Substitutions in a minibinder against a Thermodesulfovibrio nucleotidyltransferase domain

The chemical problem at this site was how to cover hydrophobic side chains while also satisfying the charged and polar groups among them. The target, a nucleotidyltransferase domain-containing protein from Thermodesulfovibrio, presented leucines, methionine and aromatic rings alongside aspartates and arginines. Burying a nonpolar surface generally pays, whereas taking water away from a charge is costly unless a partner replaces it.

Target sequence: MQNIIEELKKALKDEKIPNLAAAYLFGSATTGKLRQDSDIDIAILPVPGISKDEVLILISHVEDIIAKKLSKSGIKKDISIINMVDRFTSILLLFSVVSQGILIYDSERFRPYRIEFQNMILREYYDFVPYYLSEMRKRYKHA

Starting binder, 65 residues: SIGENFEEYIESLKEKVKEEGMSIKDLYEYLKEQFPNILFEDAIVILSFVFGPLEAYKLAKKIVN

This is the structural model for those sequences.
């Protein structure tokens, strides 16, 4: 597993991906529990101001790069790519990515943006549990 | 119940899922049945604690799309 991480880093660095600020490998691949039926889970952070259409193109581009590298390495696994700024991406998911994931791409130009994004996730996560539990009590106290 | 002890409720759901072989979609439908006024976002948080946040994300995208 450790050799594939370095190969993914190299593949992404070599391709010049202008709309990508950062990418993380996360999920079972980072816990040492990667099984033959597990996906390769990738989280991407697009540059600021990217359109929905441009995000779809970015996802396809990153998927193609990773699929090509996996094929050359003889790995037959599906690739799952999530957009970290998707409206469905919960603070719980984002925290797992930034706290337990492996940074496999880091744009030099957008590194300050990524660092601030990570700091915001950490801040919001640690505020989340007490606030959210209080709201759940209010909403469902009679349920 | 959710309102009394969230951690205990989550553990009871994990046991239910294991005993009944429930998919994440099965649990989502169960939550809507048990709590008819449950907010979508609250259901997704519960699913995140039971099945993990990535699986909950995938279901949420399927439901909306």
């Amino acid at each position: 597993m450790q050799n594939i991480i370095e190969e993914l880093k190299k593949a992404l660095k070599d391709e010049k991906i202008p709309n990508l600020a950062a990418a993380y490998l996360f999920g079972s691949a980072t816990t040492g529990k990667l099984r033959q039926d597990s996906d390769i889970d990738i989280a991407i952070l697009p540059v600021p101001g990217i359109s929905k259409d441009e995000v779809l193109i970015l996802i396809s581009h990153v998927e193609d790069i990773i699929a090509k590298k996996l094929s050359k390495s003889g790995i037959k696994k599906d690739i799952s790519i999530i957009n970290m700024v998707d409206r469905f991406t919960s603070i719980l998911l984002l925290f797992s990515v930034v706290s337990q994931g492996i940074l496999i791409y880091d744009s030099e130009r957008f590194r300050p943006y990524r660092i601030e994004f990570q700091n915001m996730i950490l801040r919001e996560y640690y505020d989340f549990v007490p606030y959210y539990l209080s709201e759940m009590r209010k909403r469902y106290k009679h349920a | 119940s959710i309102g009394e002890n969230f951690e205990e409720y989550i553990e009871s759901l994990k046991e239910k899922v294991k005993e009944e072989g429930m998919s994440i979609k099965d649990l989502y439908e169960y939550l809507k049945e048990q709590f008819p006024n449950i907010l979508f976002e609250d259901a997704i948080v519960i699913l995140s604690f039971v099945f993990g946040p990535l699986e909950a994300y995938k279901l949420a995208k399927k439901i909306v799309n």

All structures and effects here came from computational prediction, not measurement, and real binding may differ.

In the starting model, binder D42 in helix 3 and the loop before it engaged target Y132, M136, R139 and Y140. Binder helix 4 lay across a second patch that included target F26, D41, D86, F88 and L93. Each mutant was made from the current lead, meaning the best design so far, and compared with it.

1. Consider L to E at position 54 with Y to K at position 57, which was predicted to worsen binding greatly. In helix 4, binder L54 had rested against target F26 and D41, while binder Y57 had covered target I82, F88, T89 and L93 and hydrogen-bonded to D86. The mutant could not be placed reliably, so its contacts were unknown. Putting charges on this largely nonpolar surface was a plausible cause. The starting design remained the current lead.

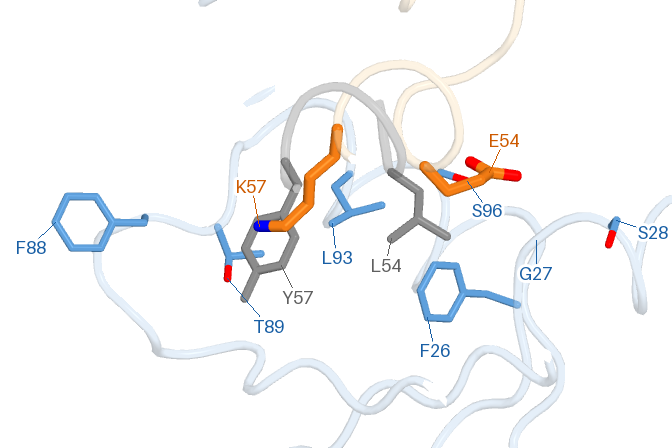
Y to K at position 57 and L to E at position 54, with old side chains in gray, new ones in orange, and target residues including F26, F88 and L93 in blue. Here and below, any dashes link polar atoms that lie close in one sampled model; the description keeps to bonds found in a majority of the models.

2. Following L to F at position 39 and K to F at position 58, the complex showed about the same predicted binding. Binder loop residue 39 still touched target R139 and kept its backbone hydrogen bond to Y140, a kind of bond that needs no particular side chain. In helix 4, binder F58 gave up the lysine's salt bridge to target D39 and only grazed S80 and I82, while binder V45 gained contact with target M136. That salt bridge seemed dispensable, or its loss was offset. Neither substitution was kept.

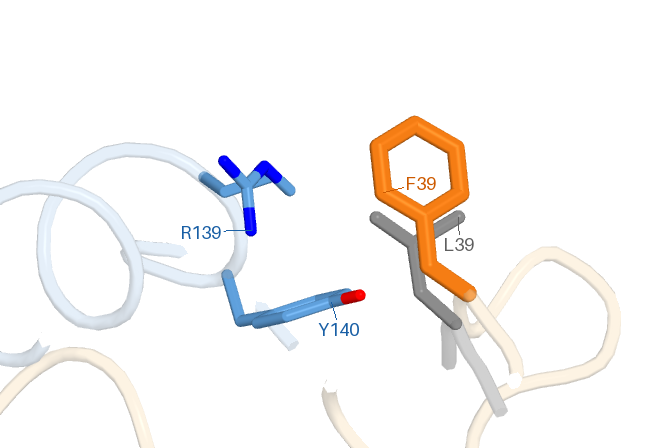
L to F at position 39, beside target R139 and Y140.

3. For E to Q at position 41 with E to P at position 55, the prediction was affinity-neutral. Binder residue 41, in helix 3, only brushed target Y132 as either acid or amide, and residue 55, in helix 4, had no lasting target contact in either form. The current lead stayed.

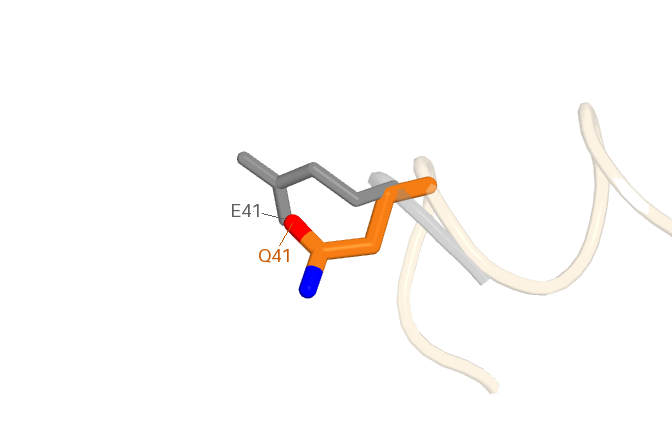
E to Q at position 41, with no target residue near enough to be drawn.

4. The mutant with D to R at position 42 and V to L at position 64 was predicted to bind far less strongly than the current lead. Binder D42 had formed a salt bridge with target R139, hydrogen-bonded to Y132 and Y140, and lain against M136. Binder V64, at the end of helix 4, had touched target F88. No trustworthy arrangement emerged for the mutant. Charge reversal beside a target arginine was the likelier culprit, though it was not tested alone, and the pair was discarded.

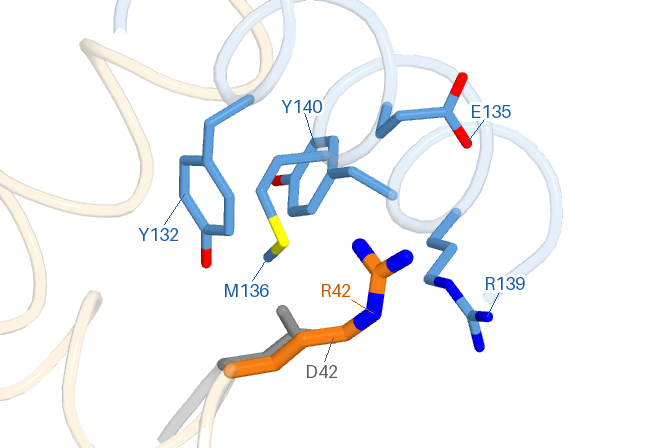
D to R at position 42, among target Y132, M136, R139 and Y140.

5. Take I to L at position 38, which left modelled binding about where it was. Both isomers leaned on target Y140 from the binder loop, suggesting that this contact tolerated a change in branching. Binder S1 also gained a hydrogen bond to the backbone of target A143, with no evident benefit. Isoleucine was retained.

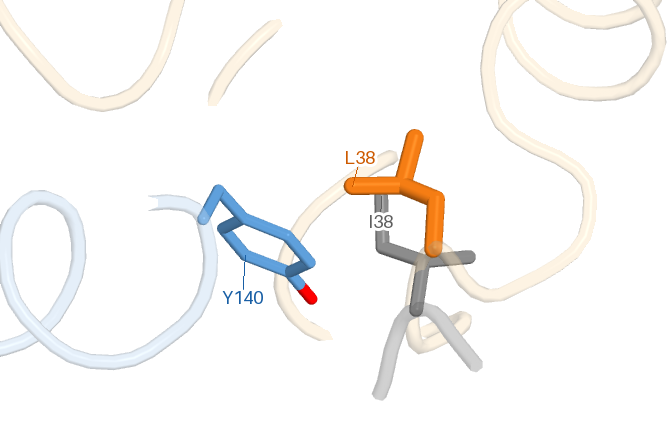
I to L at position 38, next to target Y140.

6. After N to F at position 37 and F to Q at position 49, the complex showed impaired binding in the prediction. Binder F49 in helix 3 had sat against target L92, which the glutamine hardly reached. In the loop, binder F37 skimmed target Y140, where asparagine had made no stable contact, and binder S1 bonded to the backbone of target A143. These additions probably could not repay the lost hydrophobic packing. The mutant was dropped.

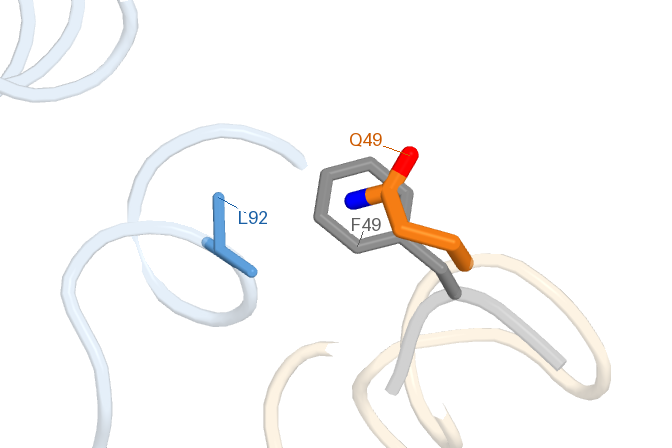
F to Q at position 49, with target L92.

7. The computed verdict on S to Q at position 48 with V to I at position 64 was affinity-reducing. Binder S48 in helix 3 had scarcely met target L92, whereas glutamine packed against it and hydrogen-bonded to target S90. Binder I64 kept the contact with target F88. The contacts did not explain the decline, and neither substitution was carried forward.

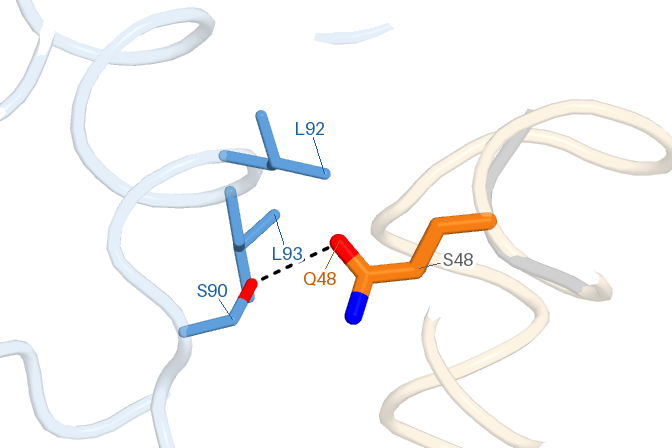
S to Q at position 48, near target S90, L92 and L93.

8. With G to L at position 3 and S to R at position 48, the mutant was expected to bind far more weakly than the current lead. Binder G3, in the N-terminal loop, had been just within reach of target M136, R137 and Y140, as binder S48 had been of target L92. The new complex was too uncertain to read contacts from. Both substitutions put large side chains where small ones had been, so crowding at either was possible. The current lead was unchanged.

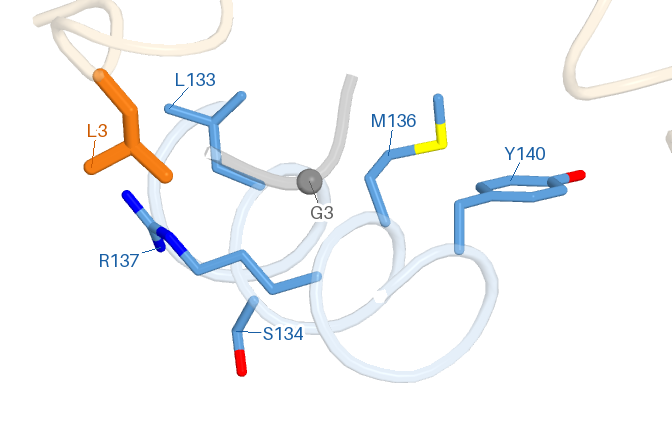
G to L at position 3, with the mutant laid onto the earlier design's pose near target M136, R137 and Y140.

9. Consider P to D at position 53 with K to R at position 58, which sharply worsened predicted binding. Binder P53 in helix 4 had nestled against target L92 and L93, and binder K58 had paired with target D39. The mutant had no dependable placement. Since arginine preserved the charge and position 58 had tolerated phenylalanine, suspicion fell on the carboxylate facing the target's leucines. Both were set aside.

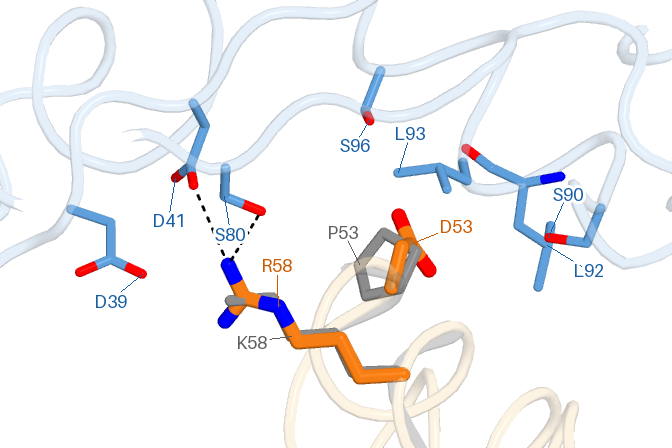
P to D at position 53 and K to R at position 58, with target D39, D41, L92 and L93.

10. Following E to T at position 4 and E to N at position 41, the complex showed improved predicted binding. Binder loop residue 4 had no persistent target contact before or after, and binder N41 grazed target Y132 as the glutamate had. Elsewhere, binder V45 gained contact with target M136 and binder I2 lost contact with target Y140. The direct contacts offered no explanation, though reduced negative charge or a small shift in seating might have contributed. This mutant, with both substitutions, became the current lead.

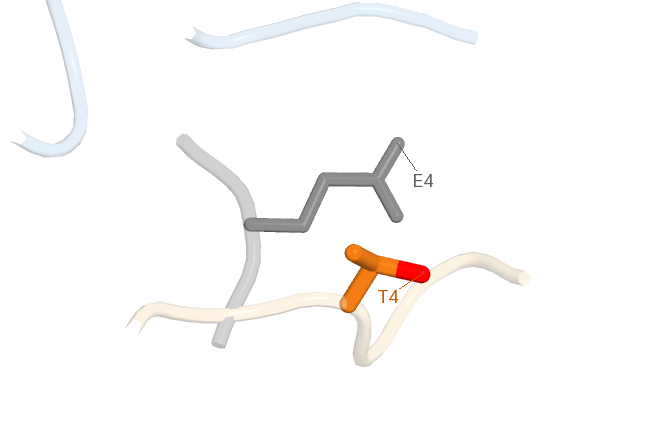
E to T at position 4, with no target residue close enough to show.

11. On its own, F to Y at position 49 was predicted to be affinity-enhancing. The tyrosine lay against target L92 and L133, just as phenylalanine had in the current lead. Binder S1 gained a hydrogen bond to the backbone of target K141, and binder I2 picked up target R137 and Y140. No target partner appeared for the new hydroxyl, so the benefit may have come from a subtle repositioning that preserved the ring's packing. Y49 was carried forward.

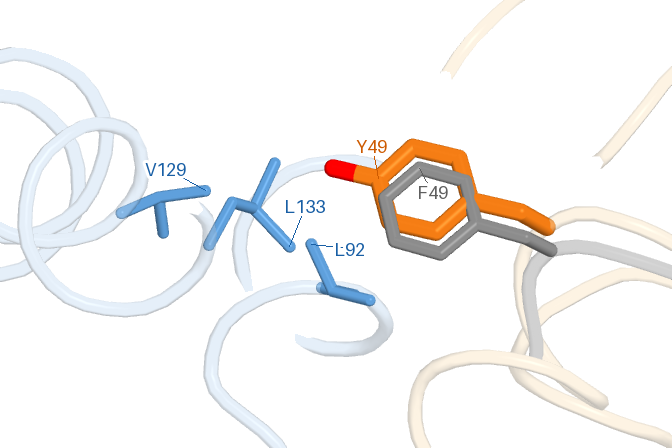
F to Y at position 49, beside target L92, V129 and L133.

12. The mutant carrying E to D at position 29 was modelled as binding about as strongly as the current lead. This helix 2 residue made no sustained target contact at either length. Binder S1, I2 and I46 lost their contacts with target K141, R137 and M136, respectively, which suggested that these could come and go at little cost. The substitution was not adopted.

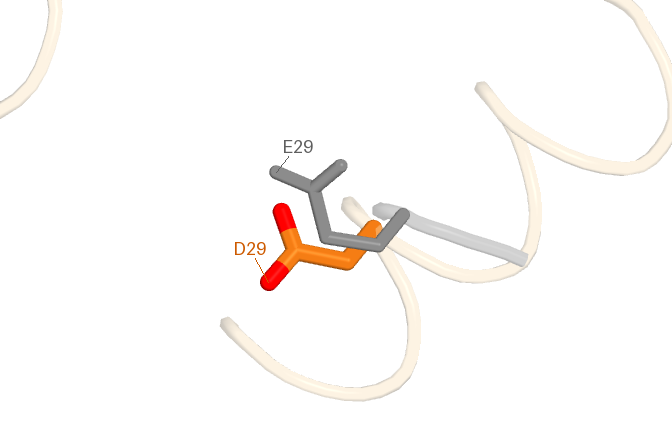
E to D at position 29, with no target residue within drawing range.

13. Take I to F at position 38 with L to E at position 54, which made predicted binding far worse. Binder F38 still met target Y140. Binder E54 stayed on target F26 but touched G27 in place of D41. Binder K58 gained salt bridges to target D39 and D41, while binder S1 and I46 lost hold of target K141 and M136. An acid near target D41 and a phenyl ring probably suffered both repulsion and poor hydration, consistent with mutant 1, although neither mutant isolated it. The current lead stood.

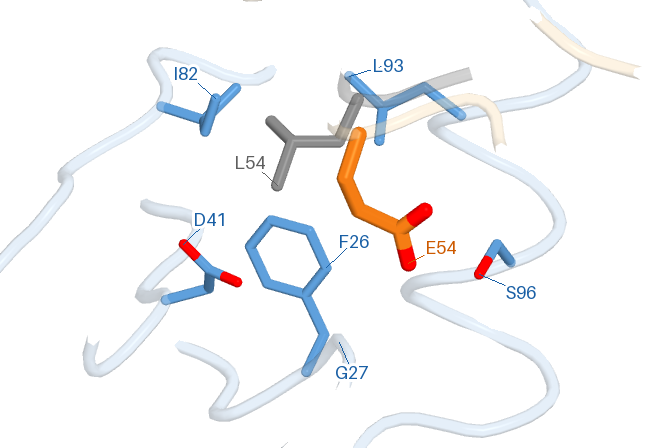
L to E at position 54, with target F26, G27, D41 and L93.

14. After L to Y at position 54 and V to L at position 64, the complex showed stronger computed binding. Binder Y54 kept the contacts with target F26 and D41, reached L93 and hydrogen-bonded to D41. Binder L64 remained on target F88. Binder D42 gained a backbone hydrogen bond with target Y132, while binder K61 lost its salt bridge to target D86. Tyrosine plausibly suited this mixed patch by offering a ring to the nonpolar residues and a hydroxyl to the acid. Both substitutions entered the current lead, with their shares unresolved.

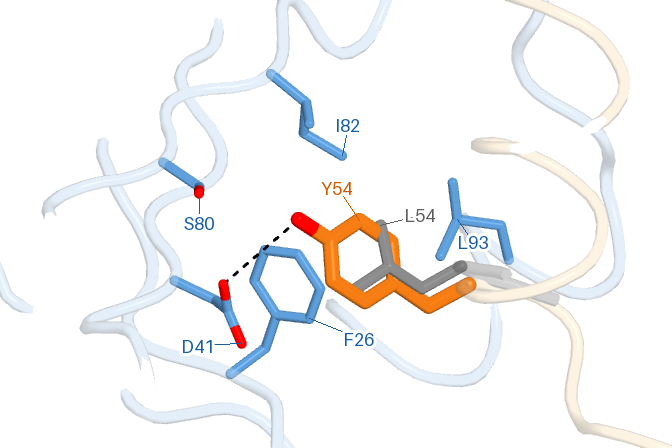
L to Y at position 54, among target F26, D41, I82 and L93.

15. For Q to E at position 34 with Y to L at position 54, the prediction was affinity-reducing. Binder residue 34 in helix 2 had no regular target contact either way. Leucine at 54 still touched target F26 and D41 but gave up L93 and the hydrogen bond to D41, and binder D42 lost its backbone bond with target Y132. Because binder L64 was still present, this pointed to Y54 as the source of the preceding gain, although the added charge at 34 could also have mattered. The tyrosine version remained the current lead.

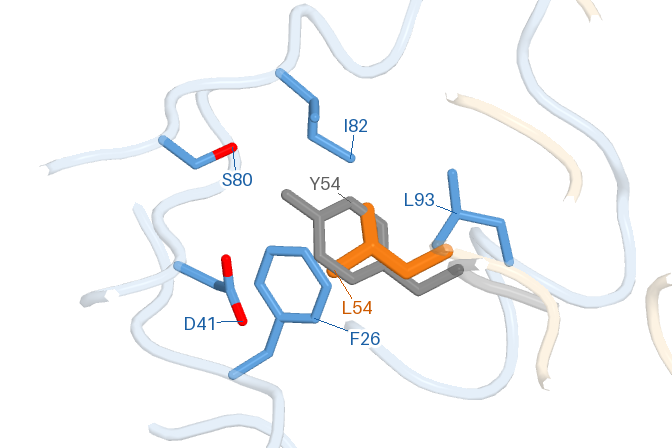
Y to L at position 54, among target F26, D41, I82 and L93.

16. With F to L at position 35 and Y to L at position 57, the mutant was predicted to bind much less strongly than the current lead. Binder Y57 had spanned target I82, D86, F88, T89 and L93 and hydrogen-bonded to D86, but leucine retained only F88. Binder loop residue 35 moved from target Y140 and H142 to A143. Binder I2 also traded target R137 for M136, and binder Y49 lost target L133. The shrunken footprint at 57 looked like the main cost, though the loop change could have added to it. Neither was kept.

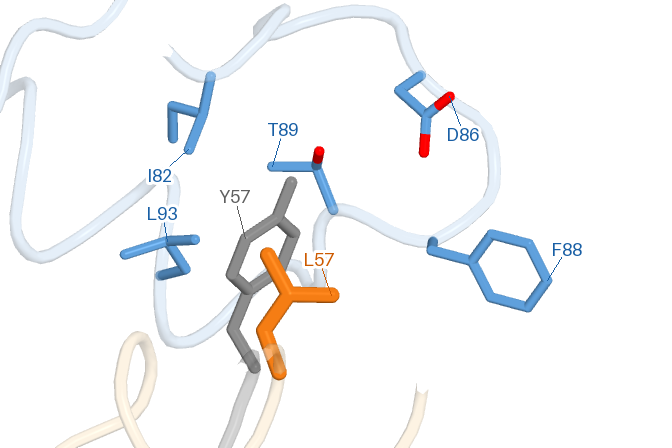
Y to L at position 57, with target I82, D86, F88, T89 and L93.

17. Consider V to L at position 45 with Y to F at position 57, which was expected to weaken binding severely. Binder F57 still covered target I82, F88, T89 and L93 but no longer touched or hydrogen-bonded to D86. In helix 3, binder L45 added target L92 to the valine's contacts with Y132 and M136. Binder I2, F35 and Y49 lost target R137, Y140 and L133, respectively. The missing hydroxyl may have left target D86 unsatisfied, or the larger leucine may have displaced its neighbors. The pair was rejected.

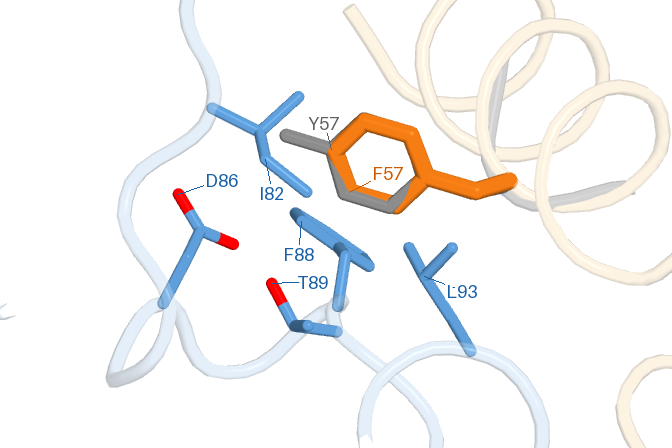
Y to F at position 57, with target I82, D86, F88, T89 and L93.

The best design overall was mutant 14, which carried E to T at position 4, E to N at position 41, F to Y at position 49, L to Y at position 54 and V to L at position 64. It was predicted to bind far better than the starting design, and its interface was modelled with confidence.

Final sequence: SIGTNFEEYIESLKEKVKEEGMSIKDLYEYLKEQFPNILFNDAIVILSYVFGPYEAYKLAKKILN

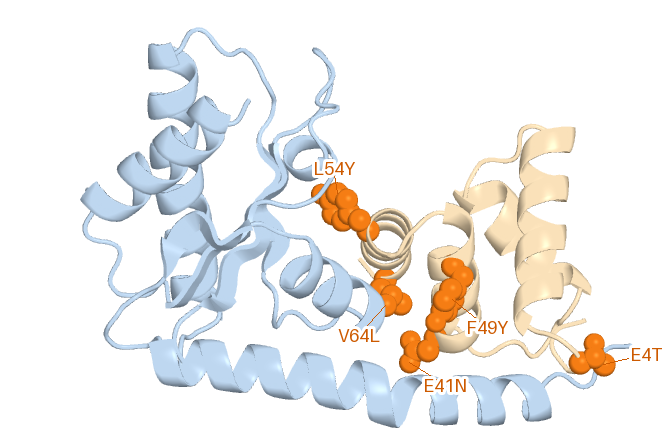
The whole final complex, with the target in pale blue, the binder in pale orange and the side chains that differ from the start as orange spheres.

For this target, the predictions favored tyrosines that covered nonpolar surface and also reached an aspartate: binder Y54 on target F26 and L93 with a bond to D41, and binder Y57 on target I82, F88, T89 and L93 with a bond to D86. They also favored a ring at binder position 49 against target L92 and L133, where tyrosine gave the only gain traced to a lone substitution. Binder D42 appeared to anchor the other patch as an acid among target Y132, R139 and Y140. Nonpolar binder residues supported these contacts, with P53 on target L92 and L93, V45 and I46 on M136, F35 and I38 on Y140, and L64 on F88.

The predictions disfavored acids at binder positions 53 and 54, arginine at 42, glutamine at 49, longer side chains at 48 and every replacement tried for Y57. Added bulk at positions 3 and 45 was also suspect. All of these warnings came from paired substitutions, so each remained an inference about which change did the harm.